The surface this nanobody covers is formed by two helical stretches of its target and the loops between them, where aromatic and aliphatic side chains lie among small residues and charged groups. The target is a bacterial protein containing a methylated-DNA-[protein]-cysteine S-methyltransferase DNA binding domain. Every structure and outcome here is computed, and none rests on a binding measurement.

The target sequence is: MQPFTERVVAIIQSIPAGKVMTYGQIAAMAGSPRGARQVVRILHAMSGKYGLPWHRVVNAKGEIAIGNEGGELQRAFLQAEGVEAGAGGRIDLQLYQL

The starting nanobody is: EVQLVESGGGLVQPGGSLRLSCAASGFTSSIDAMGWFRQAPGQEREFVALILIKTGVTDYSDSAKGRFTISRDNAKNTVYLQMNSLKPEDTGVYFCAAYDLRSPGAFSGFWAYWGQGTQVTVSS

Predicted complex (target, then binder):
């Protein structure tokens, strides 16, 4: 596993219940501030394998997965952790971002 | 593998009620959520309701809110959909589905397991 990938996986695994991080925030913490797209690729490749809490990762606008059936799942998983989506399905980053 | 078997469909008059059941068997400890979807002829399959297995948290489509209740039997790996105040628009095949966080499609929100469906017809 590449060192950046290992750091991304570790950062995502560390997000506590009730908090979220953005793709760009994770990339910057892992050492590549412009690596948000690589974080998405890592989530596709590694989420099932490592059981990653992908529901705790949102985009810079606080948006949950747009245009797919995973949005209901992500919202429900977050709700179970006390994170409520607002109007338009967006997470309030001021309140919930780690 | 997980197998899902739906039951409880049928013909009902508008305003009536039905209770659907979905029994899960196999490696059911891998299931993180169960849900109901429906499909009318010529339409895309649409989300109806889900329940998170470990927490009991539920979510509903706008059309189901206030009329349908998803629940589960903690001991039997079974979820139910209580459907009240049924309308002709609720007619369709109702599918049970299960989500596994460790499946290859997990990040995409792909529901890994599906039942064969049970017909619900709401008609005078």
């Amino acid at each position: 596993m590449q060192p950046f990938t290992e750091r991304v996986v570790a950062i995502i695994q560390s997000i506590p219940a009730g908090k979220v991080m953005t793709y760009g925030q994770i990339a910057a913490m892992a050492g590549s501030p412009r690596g948000a797209r690589q974080v998405v690729r890592i989530l596709h490749a590694m989420s099932g394998k490592y059981g990653l809490p992908w529901h705790r990762v949102v985009n810079a606008k606080g948006e949950i997965a747009i245009g797919n059936e995973g949005g209901e799942l992500q919202r429900a998983f977050l709700q179970a952790e006390g994170v409520e989506a607002g109007a338009g399905g967006r997470i309030d980053l001021q309140l919930y971002q780690l | 593998e997980v197998q899902l078997v739906e039951s409880g469909g049928g013909l009902v008059q508008p305003g009536g009620s039905l209770r659907l059941s979905c029994a899960a068997s196999g490696f059911t400890s891998s299931i993180d959520a169960m849900g109901w979807f429906r499909q009318a002829p010529g339409q895309e399959r649409e989300f109806v309701a889900l329940i998170l297995i470990k927490t009991g948290v539920t979510d509903y489509s706008d059309s189901a809110k206030g009329r349908f209740t998803i629940s589960r039997d903690n001991a039997k790996n079974t979820v139910y959909l209580q459907m009240n105040s049924l309308k002709p628009e609720d007619t369709g095949v109702y599918f049970c589905a299960a989500y596994d966080l460790r499946s290859p499609g997990a990040f995409s929100g792909f529901w890994a397991y599906w039942g064969q469906g049970t017909q619900v017809t709401v008609s005078s």

Numbering runs sequentially along each chain and follows no antibody scheme. In the starting model, the binder's CDR2 lies along the target helix spanning Glu72 to Ala80, while CDR3 reaches across to target Leu43, His44 and Trp54. Each round makes one or two swaps in the running best, which at first is the starting design.

Round 1 makes the swap Ser108Leu in CDR3, where the serine only grazes target His44, Asn68 and Gly70. Predicted binding stays about the same, and the swap is not kept. The leucine does rest against target His44, but an added contact need not bring a net gain.

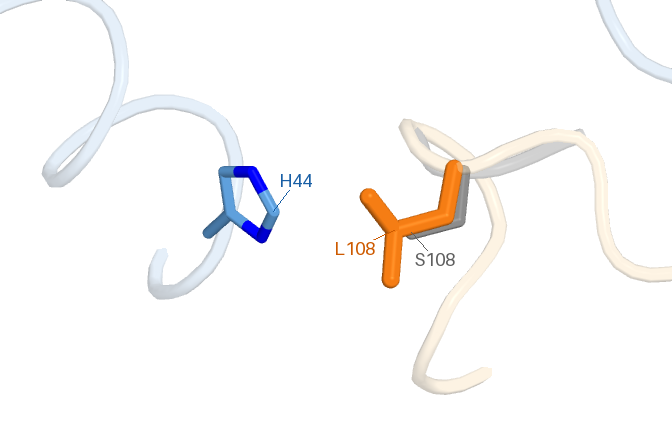
Ser108Leu beside target His44, with the old side chain in gray, the new one in orange and the target in blue. Each close-up shows one of several predicted models, with close polar atoms joined by dashes; the text follows the consensus of the predictions, so the two can differ.

Round 2 tries Thr55Gly in CDR2, removing a side chain that leans on target Ala80. The swap is expected neither to help nor to hurt, so threonine stays. Glycine makes no lasting contact, while binder Phe107 picks up target Ile66. The threonine's contact seems to be worth little.

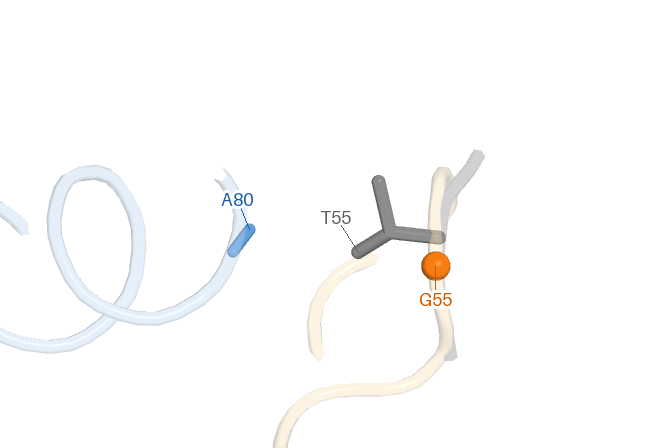
Thr55Gly beside target Ala80.

Round 3 replaces the same threonine, next to target Ala80, with an aromatic residue through Thr55Tyr. The computed effect is again neutral, and the running best is unchanged. Tyrosine lies against the same alanine. A position that accepts both glycine and tyrosine probably sits at the rim of the interface, with room to spare.

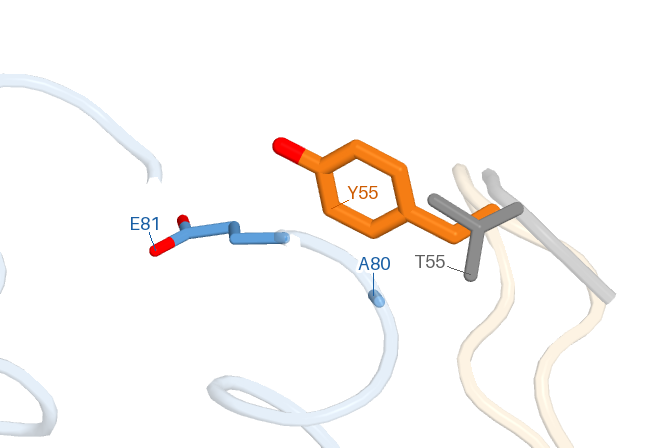
Thr55Tyr with target Ala80 and Glu81.

Round 4 combines Asp59His in CDR2 with Phe107Tyr in CDR3. The aspartate forms a salt bridge with target Arg75, and the phenylalanine nestles against target Leu43, His44 and Trp54. The variant is about as good a predicted binder as the running best and is set aside. His59 trades the salt bridge for a hydrogen bond to target Glu72 and packing against Glu72, Arg75 and Ala76. Tyr107 keeps the ring's partners, adds target Ile66 and hydrogen bonds to target Tyr23. Each swap may be neutral, or their effects may cancel.

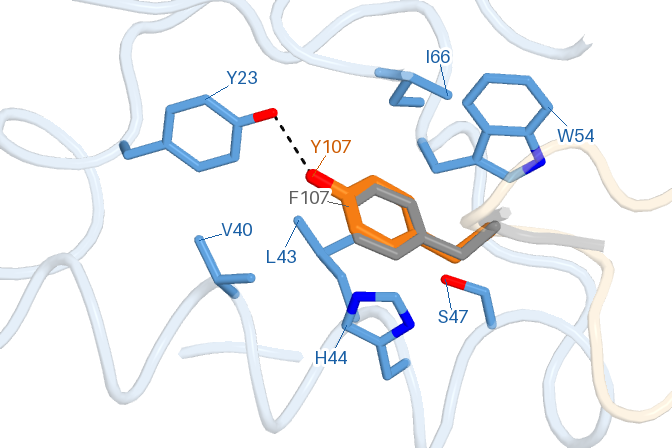
Phe107Tyr among target residues including Tyr23, Leu43, His44, Trp54 and Ile66.

Round 5 makes two swaps in CDR3, Asp100Leu and Arg102Tyr. The aspartate has no settled partner on the target, and the arginine rests on target Gly51. Together the swaps are computed to be favorable, and both enter the running best. Leu100 also stays clear of the target, but Tyr102 lies against target Tyr50 as well as Gly51, and binder Tyr99 now packs against target Trp54. A flat ring plausibly suits the exposed backbone of a glycine next to another aromatic residue. Leu100 could contribute by shaping the loop, so this round cannot divide the credit.

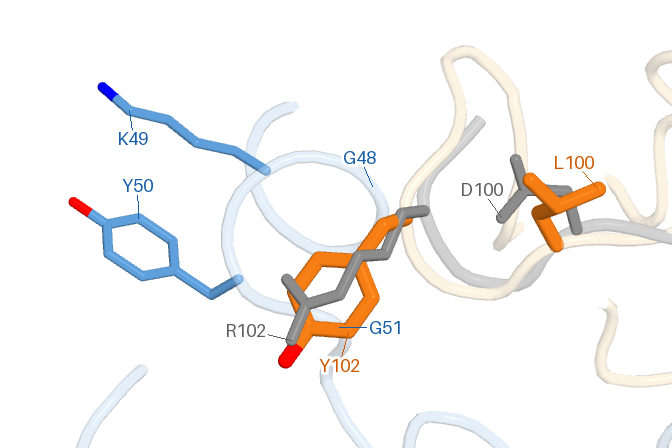
Arg102Tyr and Asp100Leu with target Gly48, Lys49, Tyr50 and Gly51.

Round 6 pairs Leu50Glu in CDR2 with Phe107Leu. Leu50 contacts target Glu72 and Leu73, while Phe107 now sits among target Tyr23, Leu43, His44 and Trp54. The result is expected to be a much weaker binder and is dropped. The modelling cannot place it reliably on the target, so its contacts are unknown. Likely liabilities are a negative charge next to target Glu72 and the loss of a broad ring from a largely aromatic patch.

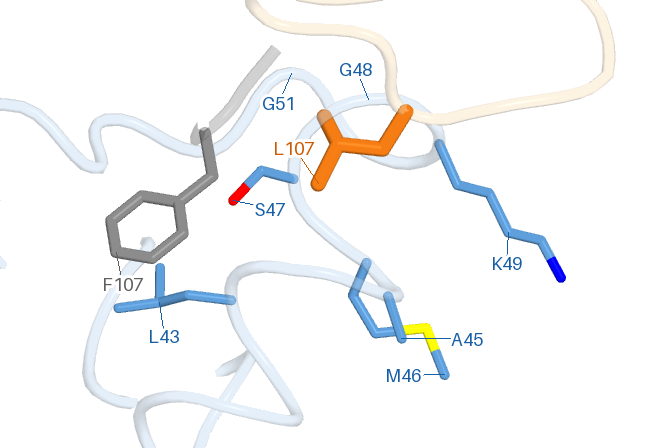
Phe107Leu laid onto the earlier design's pose, near target residues including Leu43, Met46, Ser47 and Gly48.

Round 7 tests Tyr102Ser, taking away the ring that covers target Tyr50 and Gly51. This is a poorer predicted binder, so tyrosine remains. Serine merely brushes target Gly48, and a hydrogen bond from binder Ser108 to target His44 disappears. Because Leu100 is still present, the comparison suggests that the tyrosine matters in its own right.

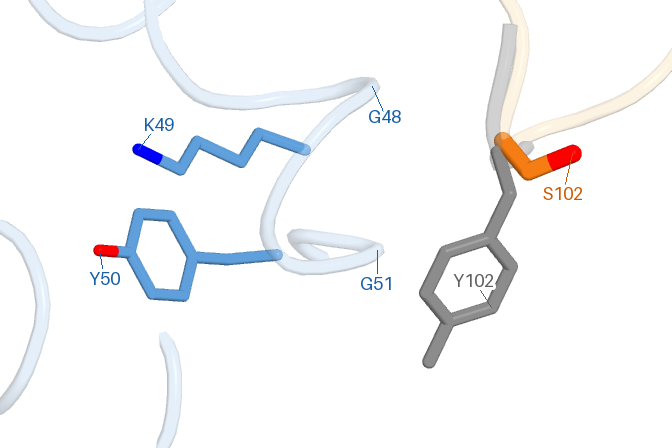
Tyr102Ser with target Gly48, Lys49, Tyr50 and Gly51.

Round 8 joins Leu50Ser to the CDR3 swap Ser103Lys. The leucine lies on target Glu72 and Leu73, whereas Ser103 hardly reaches target Gly48. The pair is expected to hurt badly, and neither swap is kept. No dependable binding geometry emerges. Losing hydrophobic packing at position 50 would account for both this round and round 6, though the accompanying swaps could be responsible too.

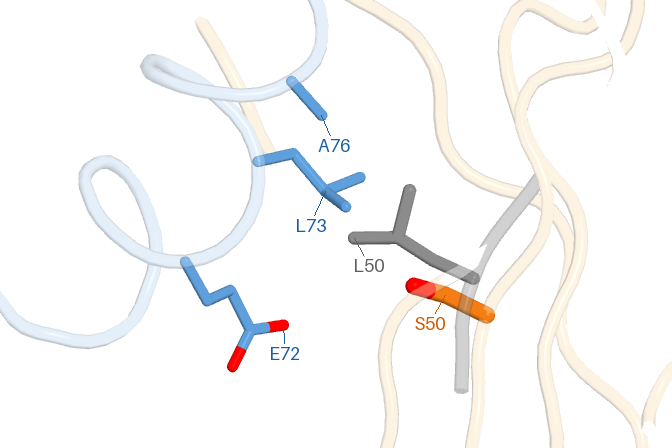
Leu50Ser with target Glu72, Leu73 and Ala76.

Round 9 applies Thr55Gly and Tyr102Asn, changing the threonine by target Ala80 and the tyrosine over target Tyr50 and Gly51. The combination is computed to be unfavorable, and the running best stands. Gly55 has no stable contact, and Asn102 hydrogen bonds to the backbone of target Gly51. Since Thr55Gly alone is neutral in round 2, the missing ring is the likelier cause. An exposed hydrogen bond competes with water and may not repay the lost packing.

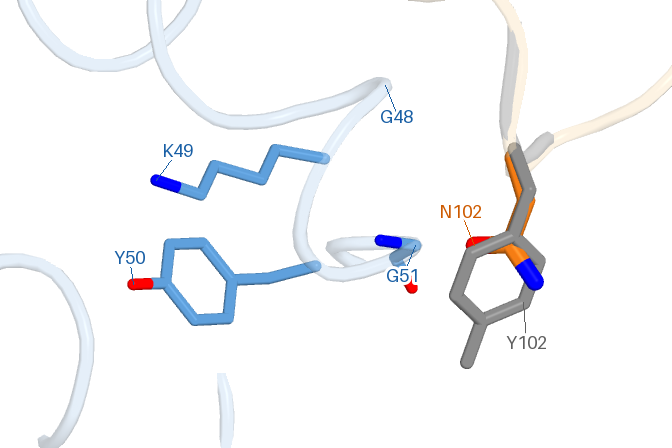
Tyr102Asn beside the target stretch from Gly48 to Gly51.

Round 10 changes the same residues, with their contacts to target Ala80, Tyr50 and Gly51, through Thr55Lys and Tyr102Ser. The variant is expected to be a weaker binder and is discarded. Lysine keeps the contact with target Ala80, while serine again only skims target Gly48. The serine is probably enough to explain the loss, as in round 7, and the lysine does not rescue it.

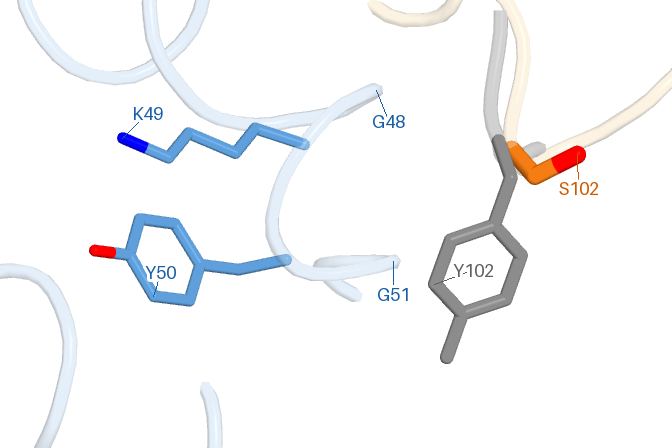
Tyr102Ser beside the target stretch from Gly48 to Gly51.

Round 11 introduces Leu52Phe in the binder's CDR2, where the leucine fits against target Ala76 and Phe77. The swap is expected to hurt, so leucine stays. Phenylalanine touches the same residues, but its neighbors shift. Binder Leu50 and Asp59 gain contact with target Ala76, while binder Thr55 loses target Ala80 and binder Val57 loses target Ala76 and Gln79. The larger ring seems to lever part of CDR2 off the helix.

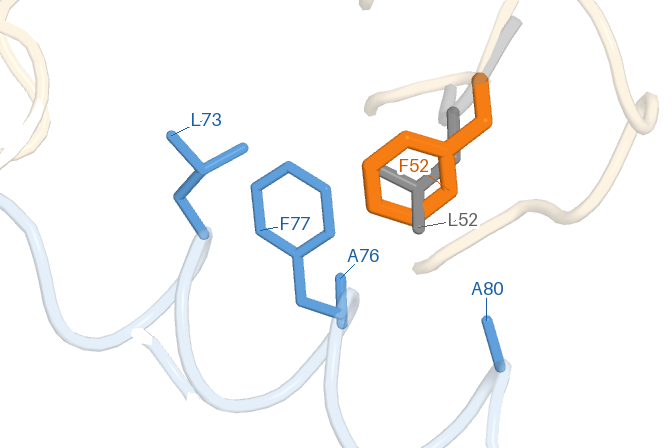
Leu52Phe with target Leu73, Ala76, Phe77 and Ala80.

Round 12 makes Tyr99Leu and Leu101Lys in CDR3. The tyrosine hydrogen bonds to target Trp54 and packs against Trp54, Leu73 and Phe77. Leu101 has only glancing contact with target Ser47, Gly48, Gly51, Leu52 and Trp54. A poorer predicted binder results, and it is not carried forward. Leu99 keeps target Leu73 and Phe77 but loses Trp54, and Lys101 finds no regular partner. Framework Arg45 of the binder gains a salt bridge to target Glu69, but binder Val57 slips from target Ala76 and Gln79, and binder Tyr102 from target Tyr50. Losing the tyrosine's link between the target's loop and helix is a reasonable explanation, although the lysine may share the blame.

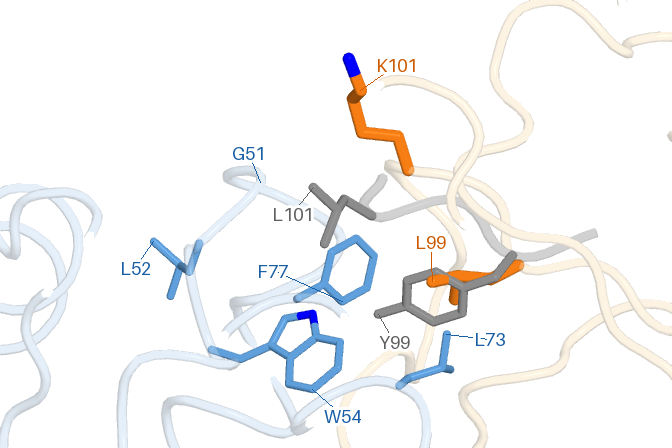
Tyr99Leu and Leu101Lys with target Gly51, Leu52, Trp54, Leu73 and Phe77.

Round 13 adds a single carbon with Val57Ile, at a CDR2 position touching target Ala76, Gln79 and Ala80. The change is computed to be unfavorable, and valine is retained. Isoleucine has the same partners, so the contacts do not explain the result. The fit may simply be too close for a longer branch.

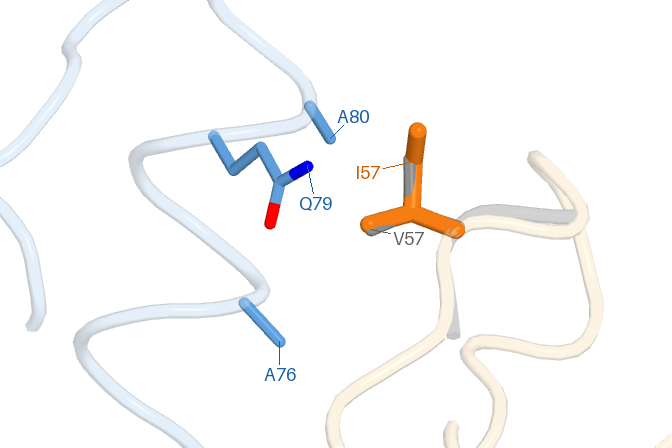
Val57Ile with target Ala76, Gln79 and Ala80.

Round 14 tries Leu52Trp, replacing the binder leucine that meets target Ala76 and Phe77. This variant is a far poorer predicted binder and is left behind. Its position on the target is too uncertain for contacts to be read. Taken with round 11, it suggests a size limit, since the penalty grows from phenylalanine to tryptophan.

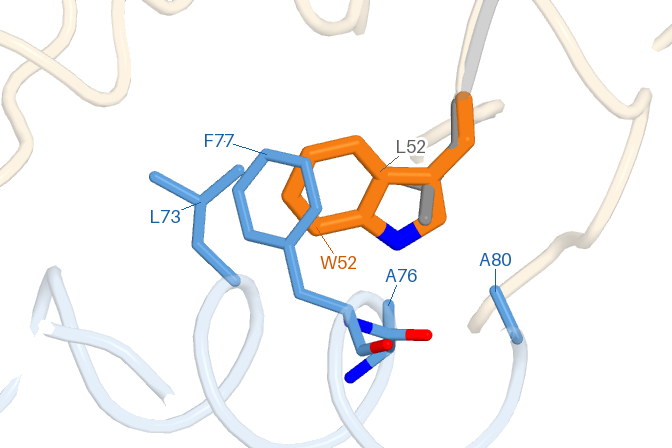
Leu52Trp laid onto the earlier design's pose, with target Leu73, Ala76, Phe77 and Ala80.

Round 15 makes Leu101Arg, at the CDR3 leucine that sits loosely by target Ser47, Gly48, Gly51, Leu52 and Trp54. The variant is expected to be a much stronger binder and becomes the running best. Arginine lies along target Gly51 and hydrogen bonds to target His55 and the backbone of target Leu52. Binder Phe110 also settles against target Trp54, Gly70 and Leu73, although the bond from binder Ser108 to target His44 is lost. The long side chain and its guanidinium group probably reach polar groups that leucine cannot satisfy. Lysine makes no such bonds in round 12, which hints that charge alone is insufficient, though that variant also lacks Tyr99.

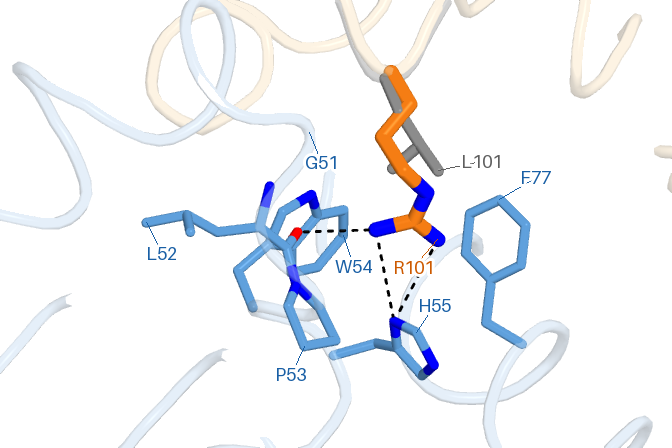
Leu101Arg with target Gly51, Leu52, Pro53, Trp54, His55 and Phe77.

Round 16 combines Leu50Tyr with Ala106Leu in CDR3. Leu50 now touches target Glu72, Leu73 and Ala76, and the alanine lightly brushes target Gly48 and Trp54. The pair is computed to be strongly unfavorable and is not adopted. The model offers no trustworthy arrangement of the complex. Both swaps add bulk, so crowding at either site is possible.

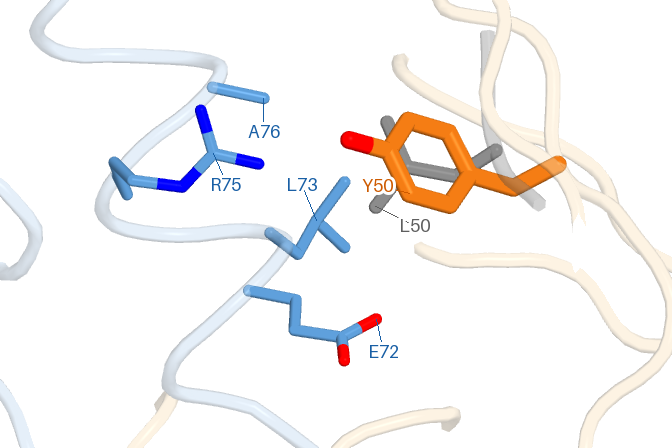
Leu50Tyr with target Glu72, Leu73, Arg75 and Ala76.

Round 17 moves to CDR1 with Ala33Phe, where the alanine only just reaches target Leu73. The swap is expected to hurt greatly, and alanine stays. The ring does pack against target Leu73, Ala76 and Phe77, and binder Ser108 regains its bond to target His44. However, binder Leu52 loses target Ala76, and binder Tyr99 and Phe110 both lose their packing on target Trp54. The phenylalanine apparently wins its place by displacing neighbors that already fit well.

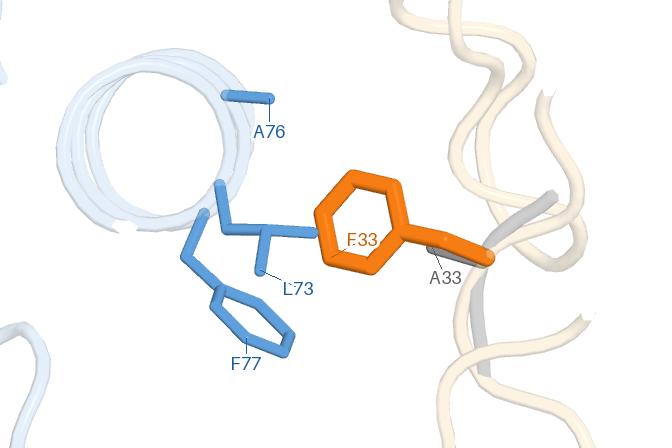
Ala33Phe with target Leu73, Ala76 and Phe77.

The best design overall comes from round 15 and carries Asp100Leu, Leu101Arg and Arg102Tyr. It is a far better predicted binder than the starting nanobody, and its interface is modelled with confidence.

Its sequence is: EVQLVESGGGLVQPGGSLRLSCAASGFTSSIDAMGWFRQAPGQEREFVALILIKTGVTDYSDSAKGRFTISRDNAKNTVYLQMNSLKPEDTGVYFCAAYLRYSPGAFSGFWAYWGQGTQVTVSS

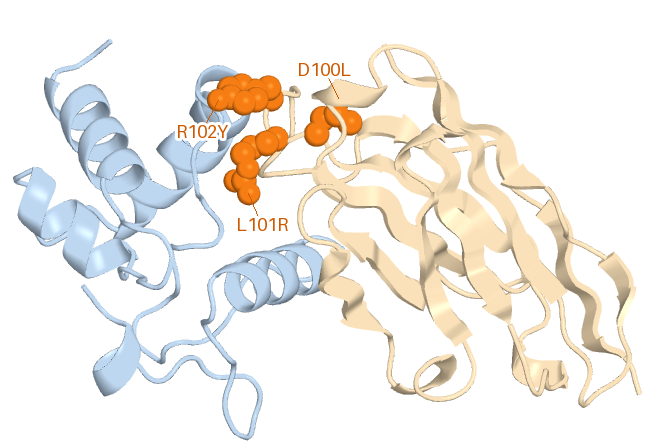
The final complex, with the target in pale blue, the binder in pale orange and the side chains from Asp100Leu, Leu101Arg and Arg102Tyr as orange spheres.

The predictions favor a binder that covers the target's hydrophobic patch of Trp54, Leu73 and Phe77 with aromatic side chains from CDR3. Binder Tyr99 spans that patch, Phe110 and Trp111 join it at target Leu73, and Phe107 extends the cover to target Leu43 and His44. Salt bridges flank this core, from binder Asp59 to target Arg75 and from binder Arg45 to target Glu69. The predicted gains come along the target stretch from Tyr50 to His55, which favors arginine at binder position 101 for hydrogen bonding and a tyrosine ring at 102 over a small polar residue. Leu100 accompanies them, but its own contribution is untested.

Against the target helix from Glu72 to Ala80, the predictions favor the binder's modest aliphatic residues, Ala33, Leu50, Leu52 and Val57. They argue against extra bulk at 33, 52 and 57, even where it adds contacts. They also counsel keeping Leu50 and Tyr99, although these are only ever changed alongside another residue. Binder positions 55 and 108 appear tolerant, but the swaps tried there bring no predicted gain.